Interviewer: What chemical problem does this site on the ADF-H domain of Aedes aegypti twinfilin pose?

Designer: It mixes greasy isoleucine and methionine side chains with charged and polar ones, so a binder must cover the former while accommodating the latter. All structures and outcomes here are computed, not measured.

Interviewer: The target sequence is: GINCPISDPTSQALIDMRRGAYNYLQFRIDLEEEKIHVVNAANIDILKLPSQIPKDHARYHLYLFKHQHEGNHLDSVVFVYSMPGYTCSIRERMMYSSCKGPFSATIEKHGIEITKKIEIDNGEELTEEFIYEELH

The starting minibinder is: SRRGVTVAGVEIEASEDMPEEAAEKLLDAIEKIVEEVEDPEEQFEKVFKVLFDAGGGEGYEITVIDEDGNEYTMDEDNAKAVFDVLERAILSR

Predicted structure:
């Protein structure tokens, strides 16, 4: 398997999210370093999630989806891999594809349970309804 | 029919379990890229993409053997090693 280390700020962002500081994290892979960096940590409304997805770069995302299902309030963390079509280099596509598994494992080692892994081409796909259907 | 092709000293072999038609299509595609794409970086990227799609996407068993004889099955676990081997070999010509 591939080794895909994370930066110290990325590790801290994961800890902070576990502790409730953020509901959204965005990450990039630095292709030269071959290392994952956090590029945004925020609290965002689900309606703004699609606008977070770059049109010209691959990214990983974590979103804490708070919702109702069958009368229960659920907190579900979704891991999103966004890859905008053919606008990314083959190196970028290879790195994000190969690091997806190892990074997911690293996220879970930081105490964040991933409920669902989602792959998308563009931000318009990432609606509340889409996420709900992926979970249920 | 053939089950292998060599690109810049790197051997690419289709497993005996890969259907003959699929193996021929894979090897023909690689050979065509090598013959028709003059830019080394573009050639490397297209060869790797063909292998990446075939091994990872379709799940075919493809072995890549570098100049030192190290063998890699083309899958998610080995994709970066194959990428690095081909990049070095093709771009150093």

Would mutating the binder's phenylalanine 52 to leucine make it stronger or weaker?

Designer: Much weaker, by prediction. Phe52, on the binder's second helix, rests against target Met94 and Ser97. With leucine, no reliable binding pose emerges; the smaller side chain may fill that space poorly.

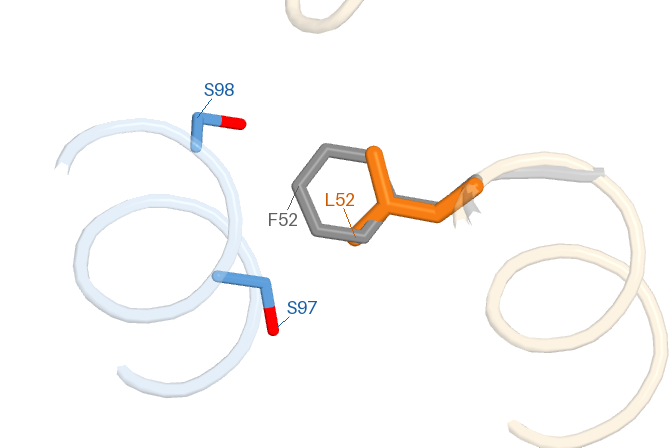
Phenylalanine 52 to leucine near target Ser97 and Ser98, with the old binder overlaid on the new pose, the old side chain gray, the new orange and target residues blue. In every panel, a dashed line is a polar contact in that particular model; the description keeps to bonds found in a majority of the models.

Interviewer: Does glutamate 76 to glutamine retain, exceed or fall short of the starting design's binding?

Designer: It is predicted to fall far short. Glu76, on the binder's third helix, only grazes target Ser97 and Ser98, and this candidate cannot be placed with confidence. Such light contacts don't explain the loss.

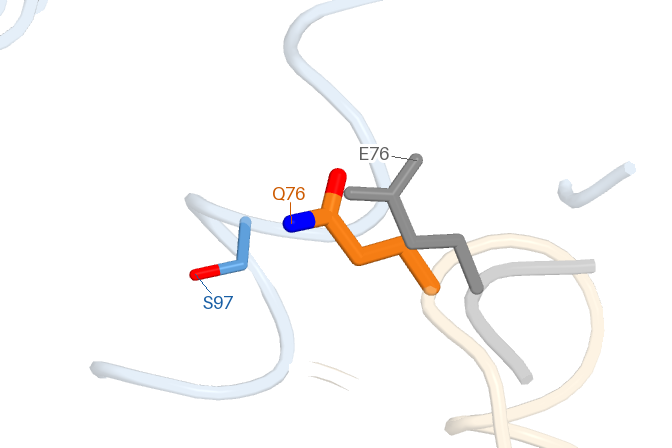
Glutamate 76 to glutamine, with target Ser97.

Interviewer: How would you rate glutamate 76 to serine?

Designer: Most likely harmful, with a clear predicted loss. The pose is again uncertain. Both replacements remove a negative charge, which may matter in the starting design.

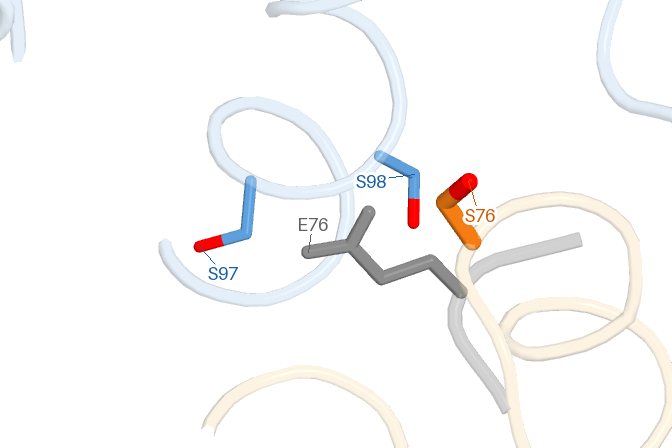
Glutamate 76 to serine, with target Ser97 and Ser98.

Interviewer: What happens to predicted affinity with lysine 80 to phenylalanine?

Designer: Predicted affinity falls sharply. Lys80, on the binder's third helix, lies against target Ile2, Met94 and Met95 and forms a salt bridge with Glu34. Phenylalanine cannot supply that charge pairing, which may be why no convincing complex appears.

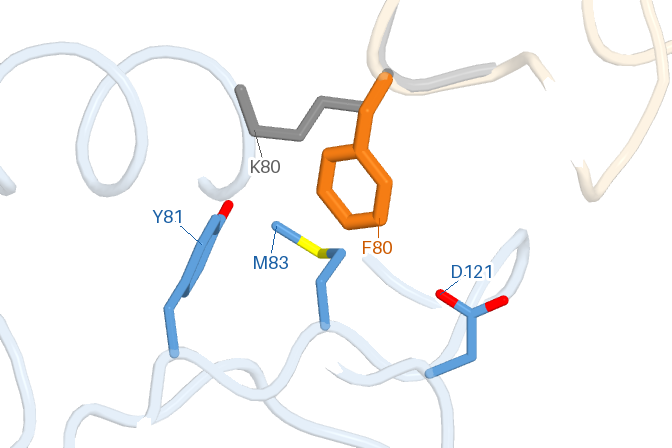
Lysine 80 to phenylalanine, with the old binder overlaid on the new pose and target Tyr81, Met83 and Asp121 drawn.

Interviewer: Is glutamate 45 to aspartate, together with phenylalanine 52 to tyrosine, worth it?

Designer: Probably not; binding is predicted to drop steeply. Glu45, on the binder's second helix, touches target Ile90. Aspartate shortens its reach, while tyrosine adds a hydroxyl to the ring that meets target Met94. Either could hurt, but the pose is unreliable and their effects cannot be separated.

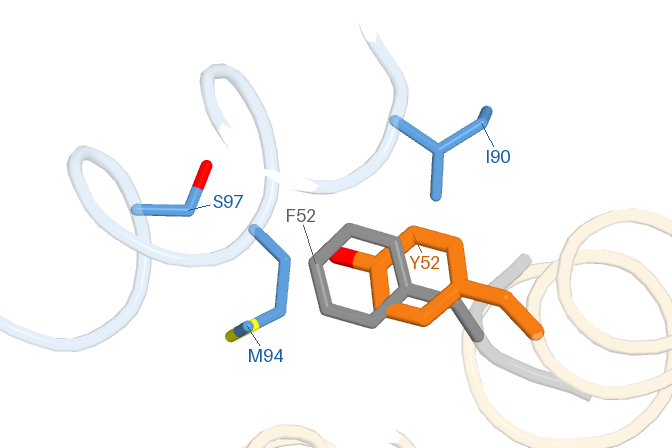
Phenylalanine 52 to tyrosine, with target Ile90, Met94 and Ser97.

Interviewer: Stronger or weaker with lysine 80 to arginine plus glutamate 87 to glutamine?

Designer: Neither; predicted binding is comparable. Arginine keeps the bridge to target Glu34 and contact with Ile2 and Met94, losing Met95 but adding a backbone hydrogen bond with Ser98. Binder Glu87, on the same helix, only brushes target Arg91, and glutamine makes no lasting contact. The start remains the running best.

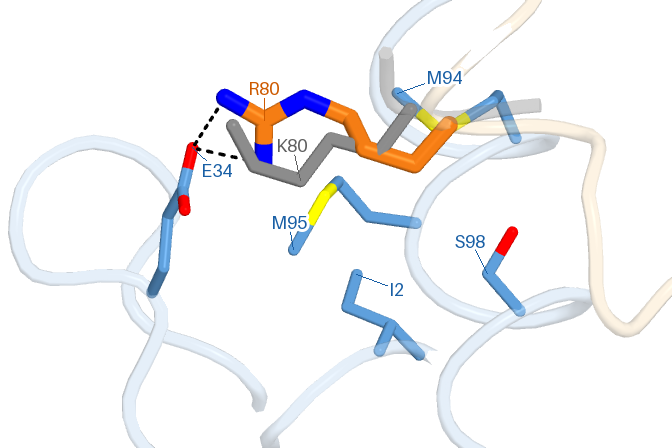
Lysine 80 to arginine, with target Ile2, Glu34, Met94, Met95 and Ser98.

Interviewer: Does lysine 80 to threonine match, beat or trail the running best?

Designer: It trails far behind in predicted binding, with no dependable pose. Threonine is short and uncharged, so it probably can neither span the target's methionines nor pair with its Glu34, as lysine does.

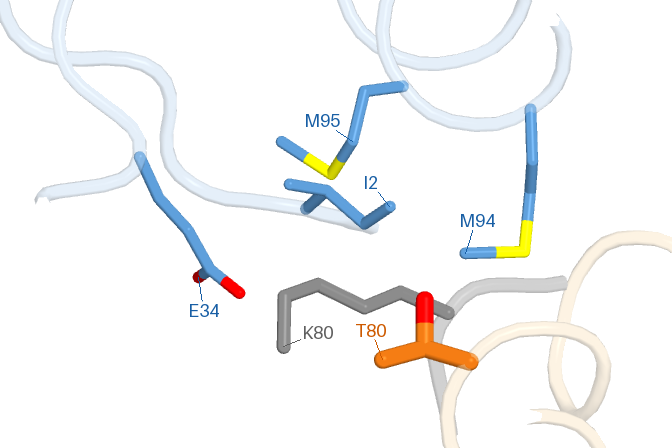
Lysine 80 to threonine, with target Ile2, Glu34, Met94 and Met95.

Interviewer: How would you rate lysine 49 to glutamate?

Designer: Most likely beneficial, with a large predicted gain. Lys49, on the binder's second helix, puts a positive charge near target Arg93. Glutamate keeps the contact with target Ile90 and turns that likely repulsion into a salt bridge, which plausibly explains the gain. Binder Phe52 also reaches Ile90, while binder Asp77 stops resting on target Gly1. This mutation is carried forward.

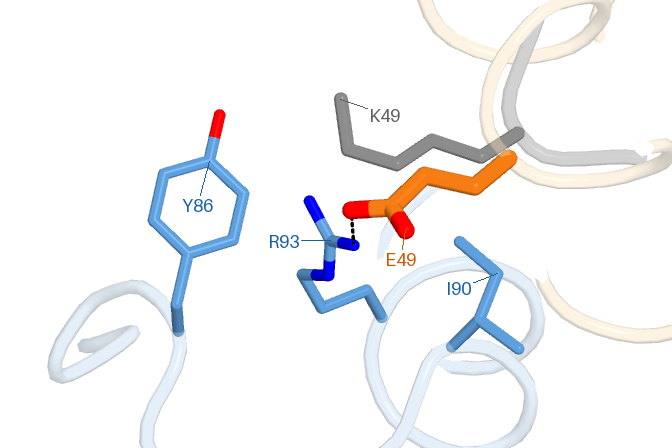
Lysine 49 to glutamate, with target Tyr86, Ile90 and Arg93.

Interviewer: How does predicted affinity respond to phenylalanine 48 to tyrosine with phenylalanine 83 to tryptophan?

Designer: Predicted affinity rises. Tyr48, on the binder's second helix, covers target Ile90 and Met94 as phenylalanine does. Trp83, on the third, keeps target Arg91 and Met94 and extends its larger ring to Ile90. Elsewhere, binder Glu76 gains a salt bridge with target Lys100, though it also nears the target's like-charged Glu119. This candidate alone cannot divide the credit, and both mutations join the running best.

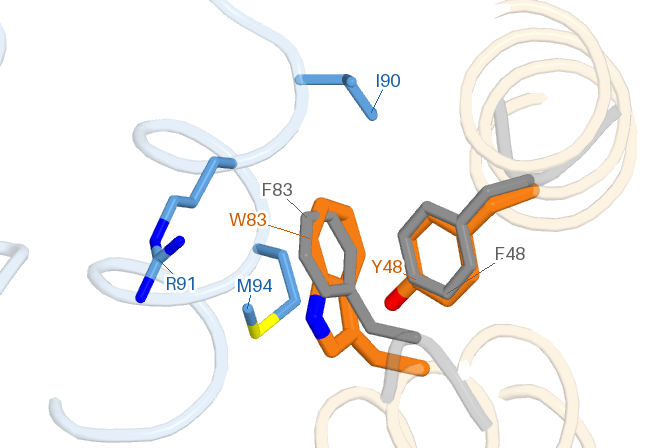
Phenylalanine 83 to tryptophan and phenylalanine 48 to tyrosine, with target Ile90, Arg91 and Met94.

Interviewer: Is returning tyrosine 48 to phenylalanine worth it?

Designer: Not for binding; no real change is expected. Either ring lies against target Ile90 and Met94, although here binder Glu45 slips off Ile90 and binder Phe52 off Met94. The hydroxyl seems dispensable, which points to Trp83 as the source of the previous gain. The running best keeps Tyr48.

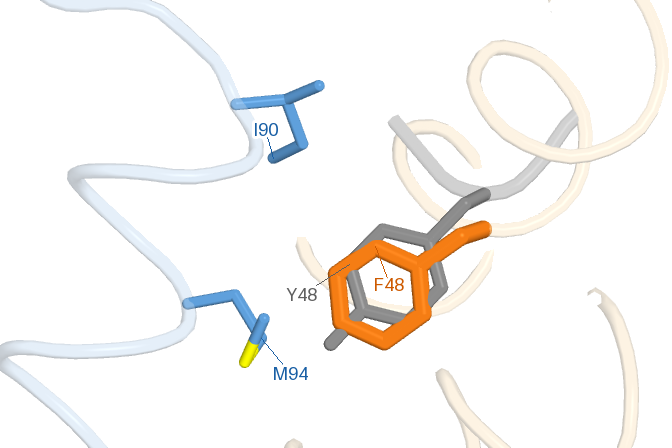
Tyrosine 48 to phenylalanine, with target Ile90 and Met94.

Interviewer: Would valine 47 to isoleucine with lysine 80 to arginine give a stronger or weaker binder?

Designer: Neither, by prediction. Position 47, on the binder's second helix, makes no consistent target contact with either side chain. Arginine again loses target Met95 but preserves the bridge to Glu34, supporting the idea that a long, positive side chain is what counts. Neither mutation is kept.

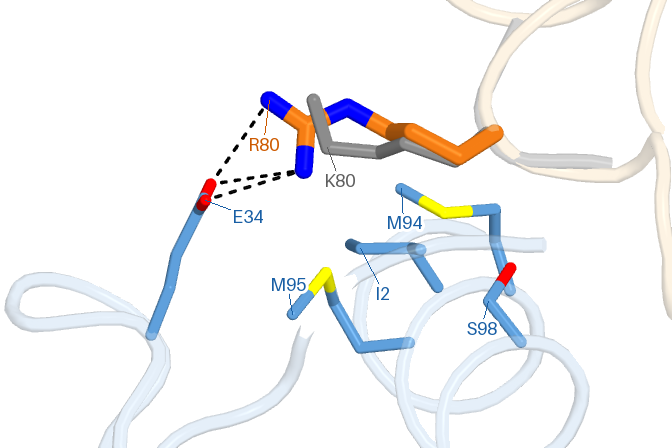
Lysine 80 to arginine, with target Ile2, Glu34, Met94, Met95 and Ser98.

Interviewer: On the current running best, does glutamate 76 to glutamine retain, raise or lower binding?

Designer: It is predicted to retain it. Glutamine gives up the salt bridge with target Lys100 but replaces a likely repulsion from target Glu119 with a hydrogen bond, so the effects may cancel. The same mutation is very costly in the starting design; perhaps the improved interface depends less on this position. Glu76 stays.

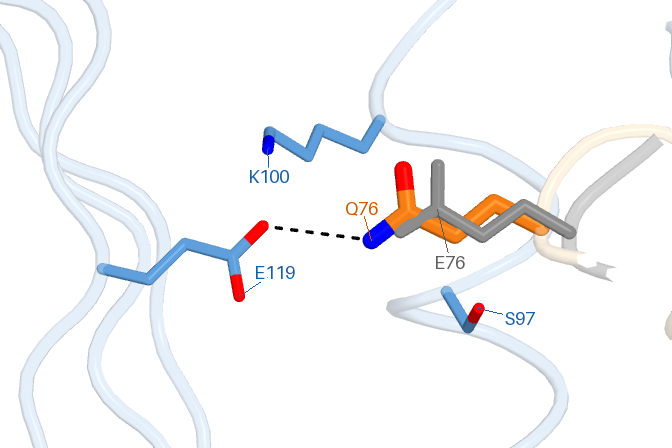
Glutamate 76 to glutamine, with target Ser97, Lys100 and Glu119.

Interviewer: How do you rate tyrosine 48 to leucine with alanine 79 to valine?

Designer: Most likely harmful, with a large predicted loss and no trustworthy pose. Leucine removes the ring over target Ile90 and Met94. Ala79, on the binder's third helix, just skims target Met94 and Ser98, where a branched valine might crowd the interface. Either mutation could be responsible.

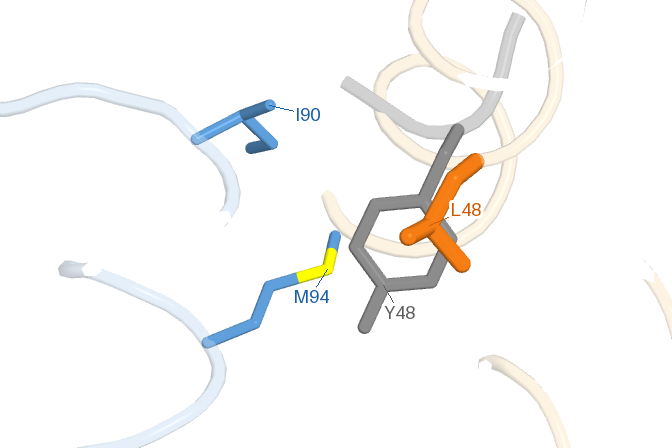
Tyrosine 48 to leucine, with target Ile90 and Met94.

Interviewer: What do glycine 4 to arginine and glutamine 43 to methionine together do to predicted affinity?

Designer: Predicted affinity holds steady. These positions, on the binder's first strand and second helix, have no persistent contact with the target before or after, which fits the lack of effect. Neither mutation is carried forward.

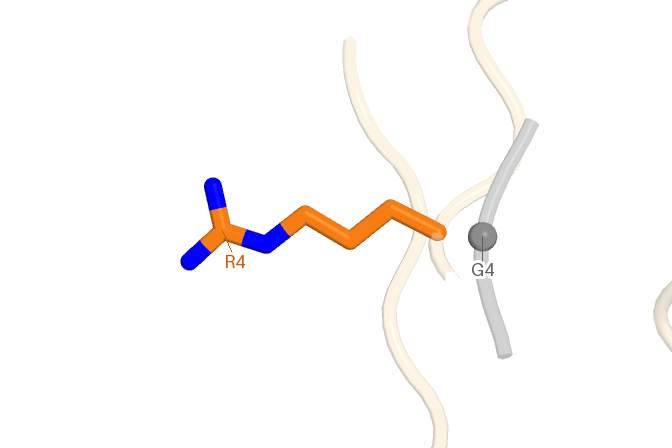
Glycine 4 to arginine, with no target residue close enough to be drawn.

Interviewer: Is glycine 56 to leucine worth it?

Designer: Probably, yes; a gain in binding is predicted. Gly56, on the binder's second helix, has no stable target contact, and leucine only just reaches target Ser97. That hardly explains the gain. Leucine favors helices more than glycine does, so it may steady the helix carrying binder Tyr48, Glu49 and Phe52. It is kept.

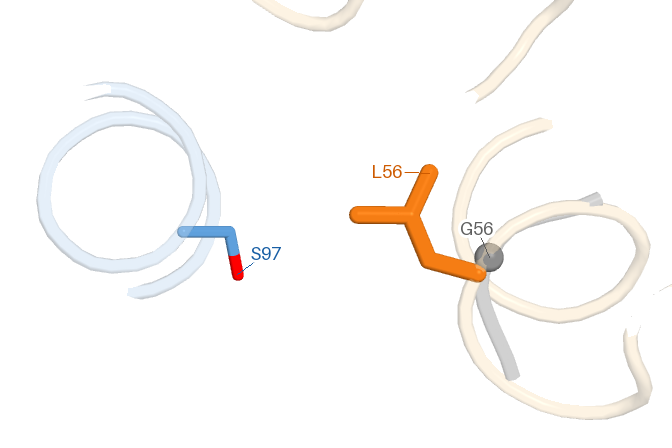
Glycine 56 to leucine, with target Ser97.

Interviewer: Which candidate is best overall?

Designer: That one, combining phenylalanine 48 to tyrosine, lysine 49 to glutamate, glycine 56 to leucine and phenylalanine 83 to tryptophan. It is predicted to bind far better than the start, with a confidently modelled interface. Its sequence is: SRRGVTVAGVEIEASEDMPEEAAEKLLDAIEKIVEEVEDPEEQFEKVYEVLFDAGLGEGYEITVIDEDGNEYTMDEDNAKAVWDVLERAILSR

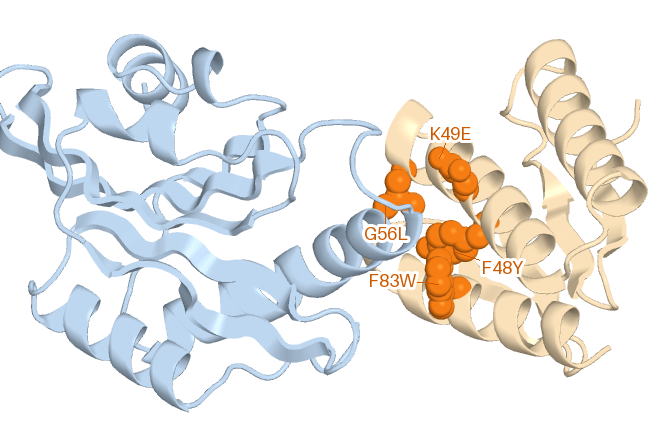
The whole final complex, with the target pale blue, the binder pale orange and side chains that differ from the start as orange spheres.

Interviewer: What does this target want from a binder?

Designer: The predictions favor aromatic rings over target Ile90 and Met94: phenylalanine or tyrosine at binder position 48, phenylalanine at 52 and tryptophan at 83. Around them, they favor complementary charges, with binder Glu49 and Asp53 facing target Arg93, and lysine or arginine at binder position 80 reaching target Glu34. Leucine is preferred to glycine at binder position 56, and glutamate is the safer choice at 76, although the improved interface tolerates glutamine.

They argue against a positive charge beside target Arg93, threonine or phenylalanine at binder position 80, and leucine at 52. Binder Asp45 with Tyr52, and Leu48 with Val79, also fare badly, but can be judged only as pairs.